# Editing a nanobody against a bacterial methyltransferase

The target was a Pseudomonadota protein annotated as methylated-DNA--[protein]-cysteine S-methyltransferase, a family known for repairing alkylated DNA.

Target sequence, possibly a single domain: MTARRSAHRIEENPAIQAIWDVVAQIPAGTVSTYGDVARAAGLPGRARQAGYALKHTPDGLHLPWHRVVGAGGKIVFPPGSSAFREQARRLRAEGVKVENGRVPRSALRLERLRGD

Starting nanobody (VHH): EVQLLESGGGLVQAGDSLRLSCAASGRTSSIKATGWFRQAPGKEREFVAAIFFLFGNTYYADSVKGRFTISRDNAKNTVYLQMNSLKPEDTAIYYCAAGESLNIRKAELESEYKYWGQGTQVTVSS

Modelled complex:
Amino acid sequence: MTARRSAHRIEENPAIQAIWDVVAQIPAGTVSTYGDVARAAGLPGRARQAGYALKHTPDGLHLPWHRVVGAGGKIVFPPGSSAFREQARRLRAEGVKVENGRVPRSALRLERLRGD
Amino acid sequence: EVQLLESGGGLVQAGDSLRLSCAASGRTSSIKATGWFRQAPGKEREFVAAIFFLFGNTYYADSVKGRFTISRDNAKNTVYLQMNSLKPEDTAIYYCAAGESLNIRKAELESEYKYWGQGTQVTVSS
Repeated sequence: MTARRSAHRIEENPAIQAIWDVVAQIPAGTVSTYGDVARAAGLPGRARQAGYALKHTPDGLHLPWHRVVGAGGKIVFPPGSSAFREQARRLRAEGVKVENGRVPRSALRLERLRGD
Repeated sequence: EVQLLESGGGLVQAGDSLRLSCAASGRTSSIKATGWFRQAPGKEREFVAAIFFLFGNTYYADSVKGRFTISRDNAKNTVYLQMNSLKPEDTAIYYCAAGESLNIRKAELESEYKYWGQGTQVTVSS
């Protein structure tokens, strides 16, 4: 356990776990931005860390990573890549339109997540 | 410091409904989720339902799905448990509990909840 504990510190990182917890809660048919996920996780300004956490999600956790997009609803993967196609496929299965690499603003759960 | 106060318990007949309330006071801005647990005599305390405040996600134990509904009134810092179609096996002390950085994947674990109420008795007779 000691050696594994050293090699897998990311899974024990409270900031990473907070990001995973926020992403797990995003409802089907909606999206949130990396910046909003980071802010909701208590890490305002740390959008890159939210991206890092999603890239390093453990096997079997099954987070709805496809519900996280860039600013303005942009899918951040290269157009035509397998990751781009998979995200678009999952979003469309949930009723979210994906056009020109973007989701509509109506799908974004922006500042209103603060409990207005 | 957060205080939780349950209310709404009582004696009812099978098939009846009750609504439990969990009022939070103190430094409530740190609370991210509220759960309900219950303990029947001679049994371990068990998870009933939880609501997470960020998106309003709810989770239920299989034994209460379709009969119980958890909800939140943000303006009153109060979480409700609407219990319909009550059965004698629902007889228990019901506790509300609140978590500050609750891992949604472990919503059923008591260790994820920092603050606990004193409980309210629900007794369902045949």

The site combined helical target residues, including D21, V22, Q25 and A40, with loop residues such as I26, P27, L61 and R109. The nanobody initially met it through L54, F55 and N57 in CDR2 and N103, I104 and R105 in CDR3. Numbering is sequential along each chain and follows no antibody scheme.

All structures and binding outcomes here were computed, and none was measured in an experiment. In each round, a script edited the best design so far, called the incumbent, and the variant was compared with it.

## Round 1

With F55->M, predicted affinity decreased. The binder's F55, in CDR2, had rested against target Q25, I26, P27 and R109, whereas the methionine variant could not be placed with confidence. Methionine is hydrophobic but flexible, and it may have been a poor substitute for a flat, rigid ring. The starting design remained the incumbent.

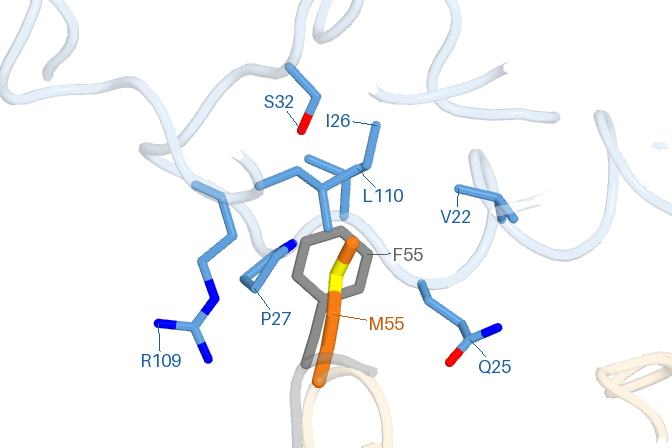
F55->M is shown near target Q25, I26, P27 and R109, with the old side chain gray, the new one orange and target residues blue. In every panel, a dashed line is a polar contact in that particular model; the description keeps to bonds found in a majority of the models.

## Round 2

The CDR3 pair N103->H/R105->I made the modelled interaction weaker and was dropped. Binder N103 had touched target D21, while R105 had formed a salt bridge with D21 and leaned on L61. The edits enlarged one side chain and removed the other's charge. With no reliable pose and both made together, neither could be singled out.

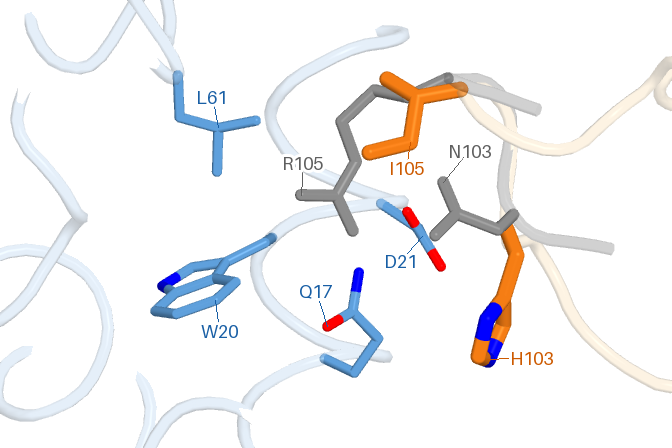
N103->H/R105->I is shown with target Q17, W20, D21 and L61.

## Round 3

A107->L increased predicted affinity, and this variant became the incumbent. Neither alanine nor leucine at this CDR3 position made steady contact with the target, so the contacts did not explain the gain. An effect on the loop's own shape was one possibility.

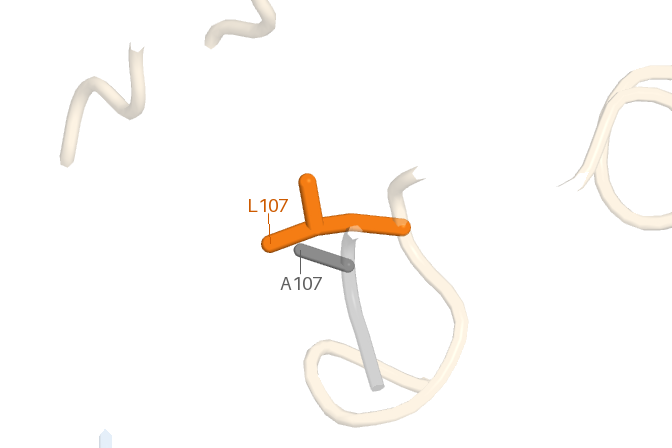
A107->L is shown with no target residue close enough to draw.

## Round 4

After L54->K/N57->I in CDR2, predicted affinity decreased sharply. Binder L54 had nestled against target V22 and A40, and N57 had touched Q25 and hydrogen-bonded to its backbone. The variant had no dependable pose. Lysine brought a charge to a nonpolar patch, and isoleucine has no side-chain group for hydrogen bonding, so either could have hurt. Both edits were discarded.

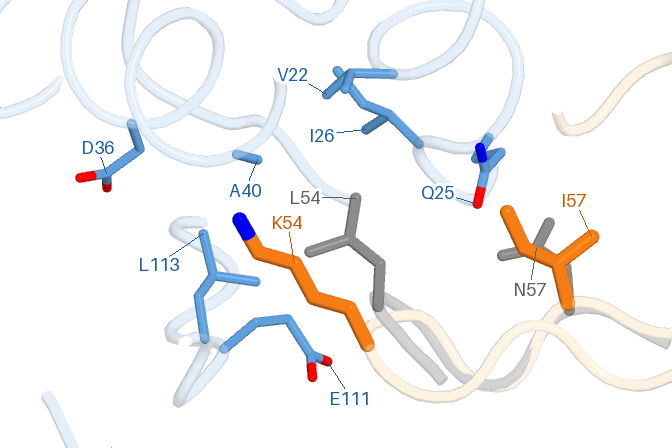
L54->K/N57->I is laid onto the earlier design's pose, near target V22, Q25 and A40.

## Round 5

F55->L/N103->S left the modelled interaction much weaker, and the incumbent stayed. Binder F55 had covered target Q25, I26, P27 and R109, while N103 only grazed D21 in the incumbent. The variant's placement was uncertain. Losing the ring seemed the likelier cause, given round 1, although the pair did not isolate it.

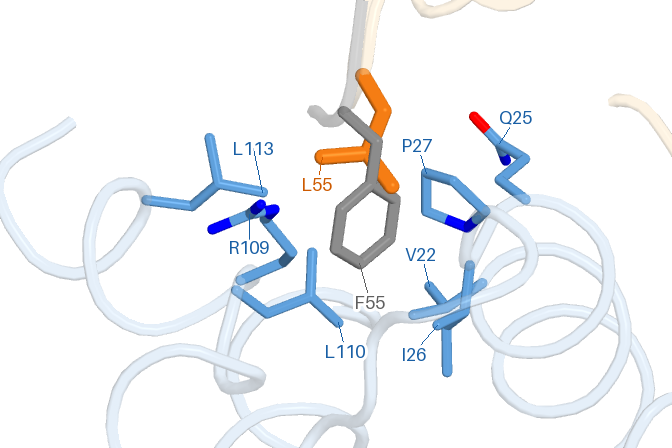
F55->L is shown with target V22, Q25, I26, P27 and R109.

## Round 6

Predicted affinity was essentially unchanged by I104->P. Proline at this CDR3 position lay against target A24 and Q25, as isoleucine had, though binder N57 lost its packing against Q25. Proline restricts the backbone, but this version of the loop apparently accommodated it. The incumbent kept I104.

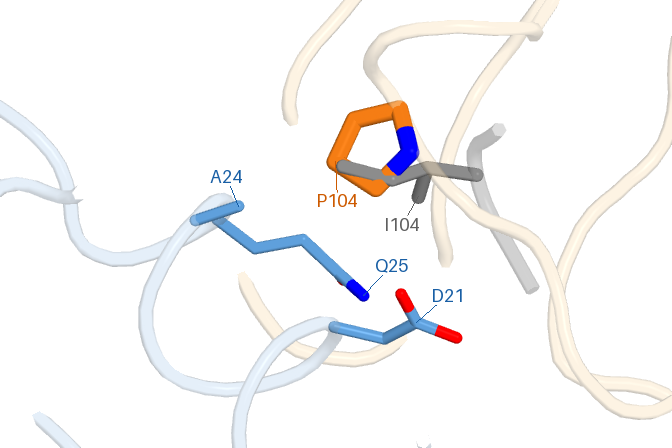
I104->P is shown beside target D21, A24 and Q25.

## Round 7

The edit F55->Y decreased predicted affinity and was not kept. Tyrosine preserved the ring that had met target Q25, I26, P27 and R109, adding only a hydroxyl, yet no trustworthy pose emerged. A hydroxyl needs room and, if buried, a hydrogen-bond partner, which this particular design may not have provided.

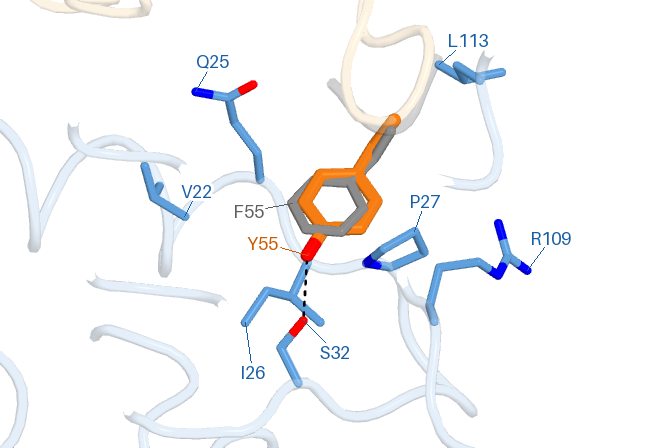
F55->Y is shown among target Q25, I26, P27, S32 and R109.

## Round 8

The modelled interaction got weaker with I104->F, so the incumbent stood. The binder's isoleucine had fitted against target A24 and Q25, but the phenylalanine variant's position on the target was unresolved. A large ring may have been too bulky so close to the helix.

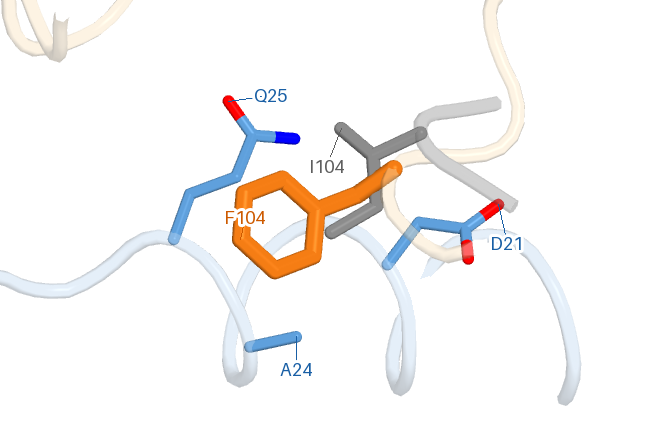
I104->F is shown next to target D21, A24 and Q25.

## Round 9

F55->W produced a large decrease in predicted affinity and was set aside. No convincing arrangement replaced the binder phenylalanine's contacts with target Q25, I26, P27 and R109. Aromatic character alone was not enough, perhaps because tryptophan's fused rings were too wide for the space.

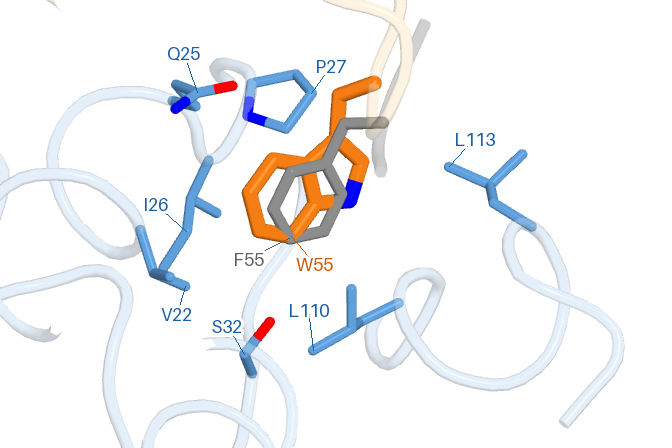
F55->W is shown with target V22, Q25, I26, P27 and S32.

## Round 10

With N57->Y, the modelled interaction became far weaker. The binder's small amide had hydrogen-bonded to the backbone of target Q25, and the variant could not be positioned reliably. Tyrosine can hydrogen-bond too, but its hydroxyl sits much farther out and probably could not reproduce that geometry. N57 stayed in the incumbent.

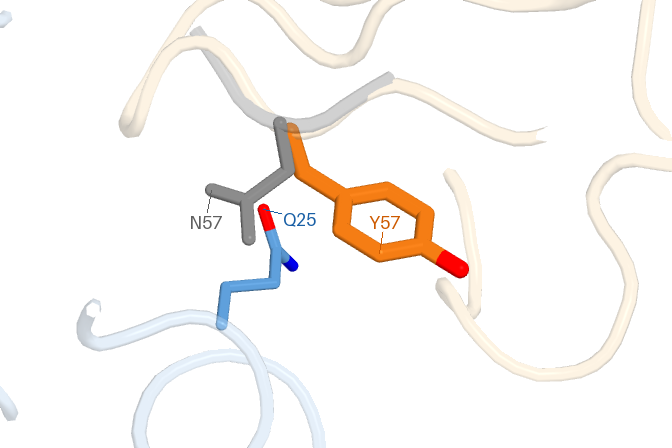
N57->Y is laid onto the earlier design's pose beside target Q25.

## Round 11

Predicted affinity increased with L54->V/L102->N, and both edits joined A107->L in the incumbent. In CDR2, the shorter V54 touched target Q25, where leucine had touched V22 and A40. In CDR3, N102 kept leucine's backbone hydrogen bond to Q25 and added contact with target D21. Elsewhere in the binder, F55 gained contact with V22, and N57 no longer packed against Q25.

The loops seemed to have settled differently around the helix, but neither edit could be credited alone.

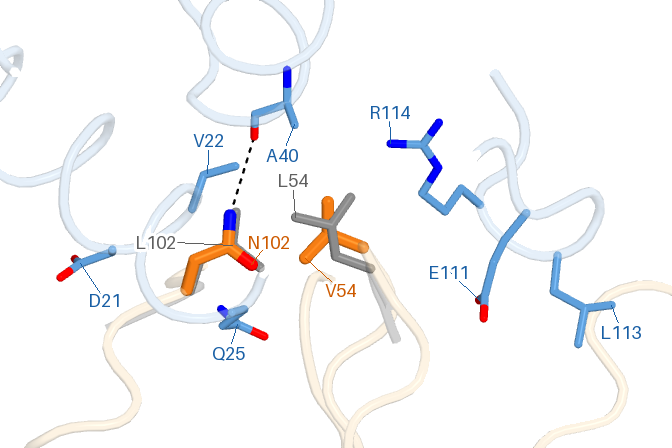
L54->V/L102->N is shown with target D21, V22, Q25 and A40.

## Round 12

R105->A made no appreciable difference to the modelled interaction. In the incumbent, this CDR3 arginine had a hydrogen bond to target Q17 and a salt bridge with D21, while alanine made no lasting contact. Those bonds apparently added little overall, as often happens when charged groups can interact with water instead. R105 was retained.

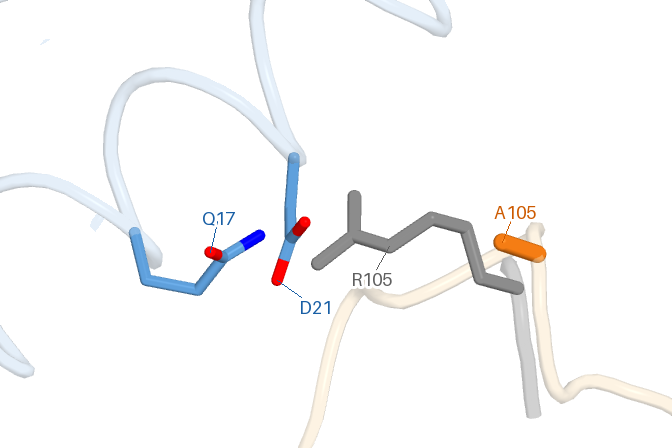
R105->A is shown opposite target Q17 and D21.

## Round 13

F55->Y, made on the current incumbent, strengthened the modelled interaction and was carried forward. Tyrosine kept the contacts with target Q25, I26, P27 and R109, reached L110, and formed a hydrogen bond to S32. Phenylalanine's contact with V22 and its backbone hydrogen bond to R109 were no longer seen, while binder V54 gained contact with target A40.

The same edit had decreased predicted affinity in round 7. The two backgrounds differed only by L54->V/L102->N, which may have positioned the ring so that its hydroxyl could find S32.

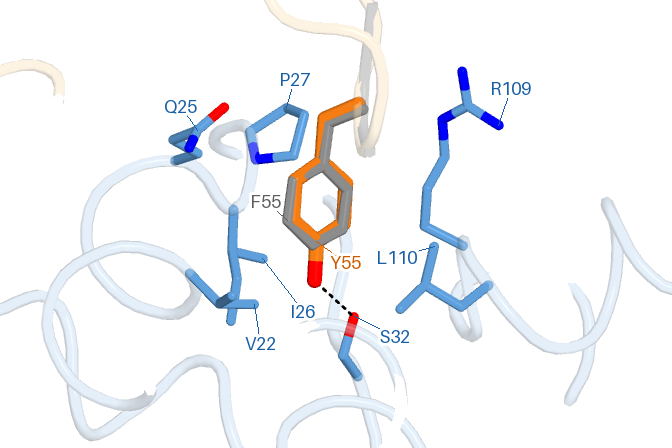
F55->Y is shown with target Q25, I26, P27, S32, R109 and L110.

## Round 14

Repeating I104->P decreased predicted affinity steeply, and the edit was rejected. The binder's proline still touched target Q25 but lacked isoleucine's contact with A24, a small difference that hardly explained so large a drop. Proline had been neutral in round 6, so the intervening edits may have left CDR3 less tolerant of a constrained backbone.

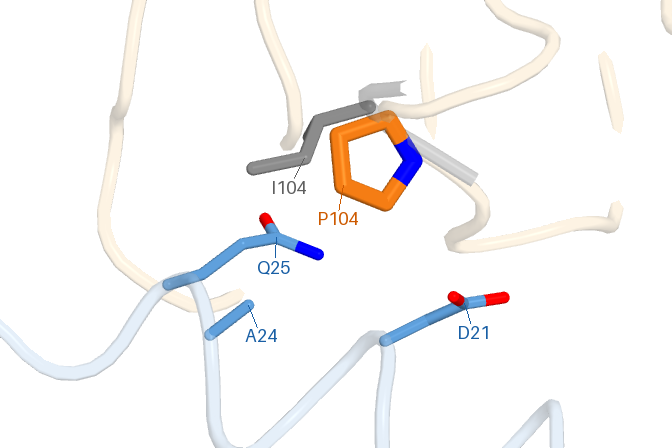
I104->P is shown near target D21, A24 and Q25.

## Round 15

I104->T increased predicted affinity and gave a new incumbent. Threonine also touched target Q25 without reaching A24, which argued against lost A24 contact as the explanation for round 14. No new contact accounted for the gain. Threonine keeps isoleucine's branching and backbone NH while being smaller and more polar, which may have suited a position beside glutamine.

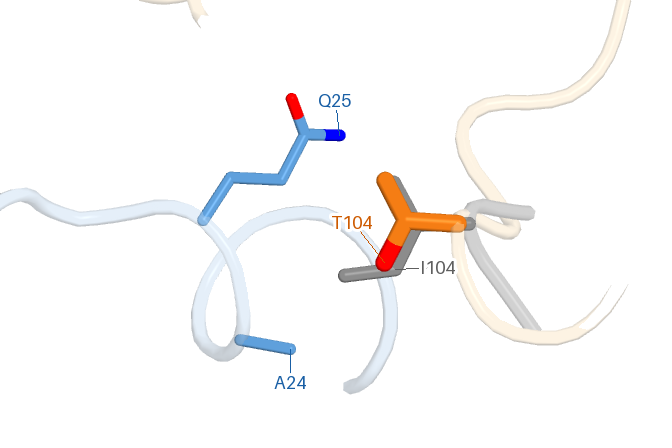
I104->T is shown beside target A24 and Q25.

## The final design

The best design overall carried L54->V/F55->Y/L102->N/I104->T/A107->L. Its predicted affinity was much higher than that of the starting nanobody, and its interface was modelled with confidence.

Final sequence: EVQLLESGGGLVQAGDSLRLSCAASGRTSSIKATGWFRQAPGKEREFVAAIFFVYGNTYYADSVKGRFTISRDNAKNTVYLQMNSLKPEDTAIYYCAAGESNNTRKLELESEYKYWGQGTQVTVSS

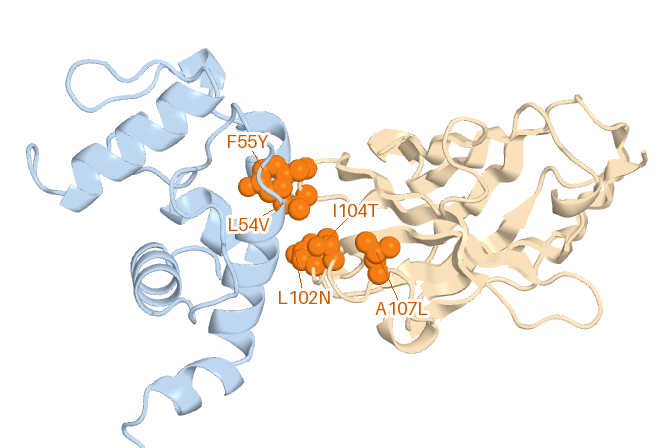
The whole final complex is shown with the target pale blue, the binder pale orange and the side chains that differ from the start as orange spheres.

## What this target wants from a binder

The predictions favored surrounding target Q25. In the final model, binder F52, V54, Y55 and T104 lay against it, while N57 hydrogen-bonded to its backbone and N102 bonded to it through the binder's own backbone.

At binder position 55, they favored a single aromatic ring against target Q25, I26, P27 and R109. Tyrosine was preferred once V54 and N102 were present, and in the final model it hydrogen-bonded to S32 and, through its backbone, to R109. Small, nonpolar V54 and polar N102, the latter touching target D21 and V22, were supported only as a pair. The predictions also favored the short amide at 57, compact threonine at 104 and, for unexplained reasons, leucine at 107. The salt bridge from binder R105 appeared dispensable.

They argued against methionine or tryptophan at 55, tyrosine at 57, phenylalanine at 104 and, in the later background, proline at 104. L54->K/N57->I, F55->L/N103->S and N103->H/R105->I were disfavored as pairs. Each of these preferences came from a particular background, so an edit is worth retesting once its neighbors have changed.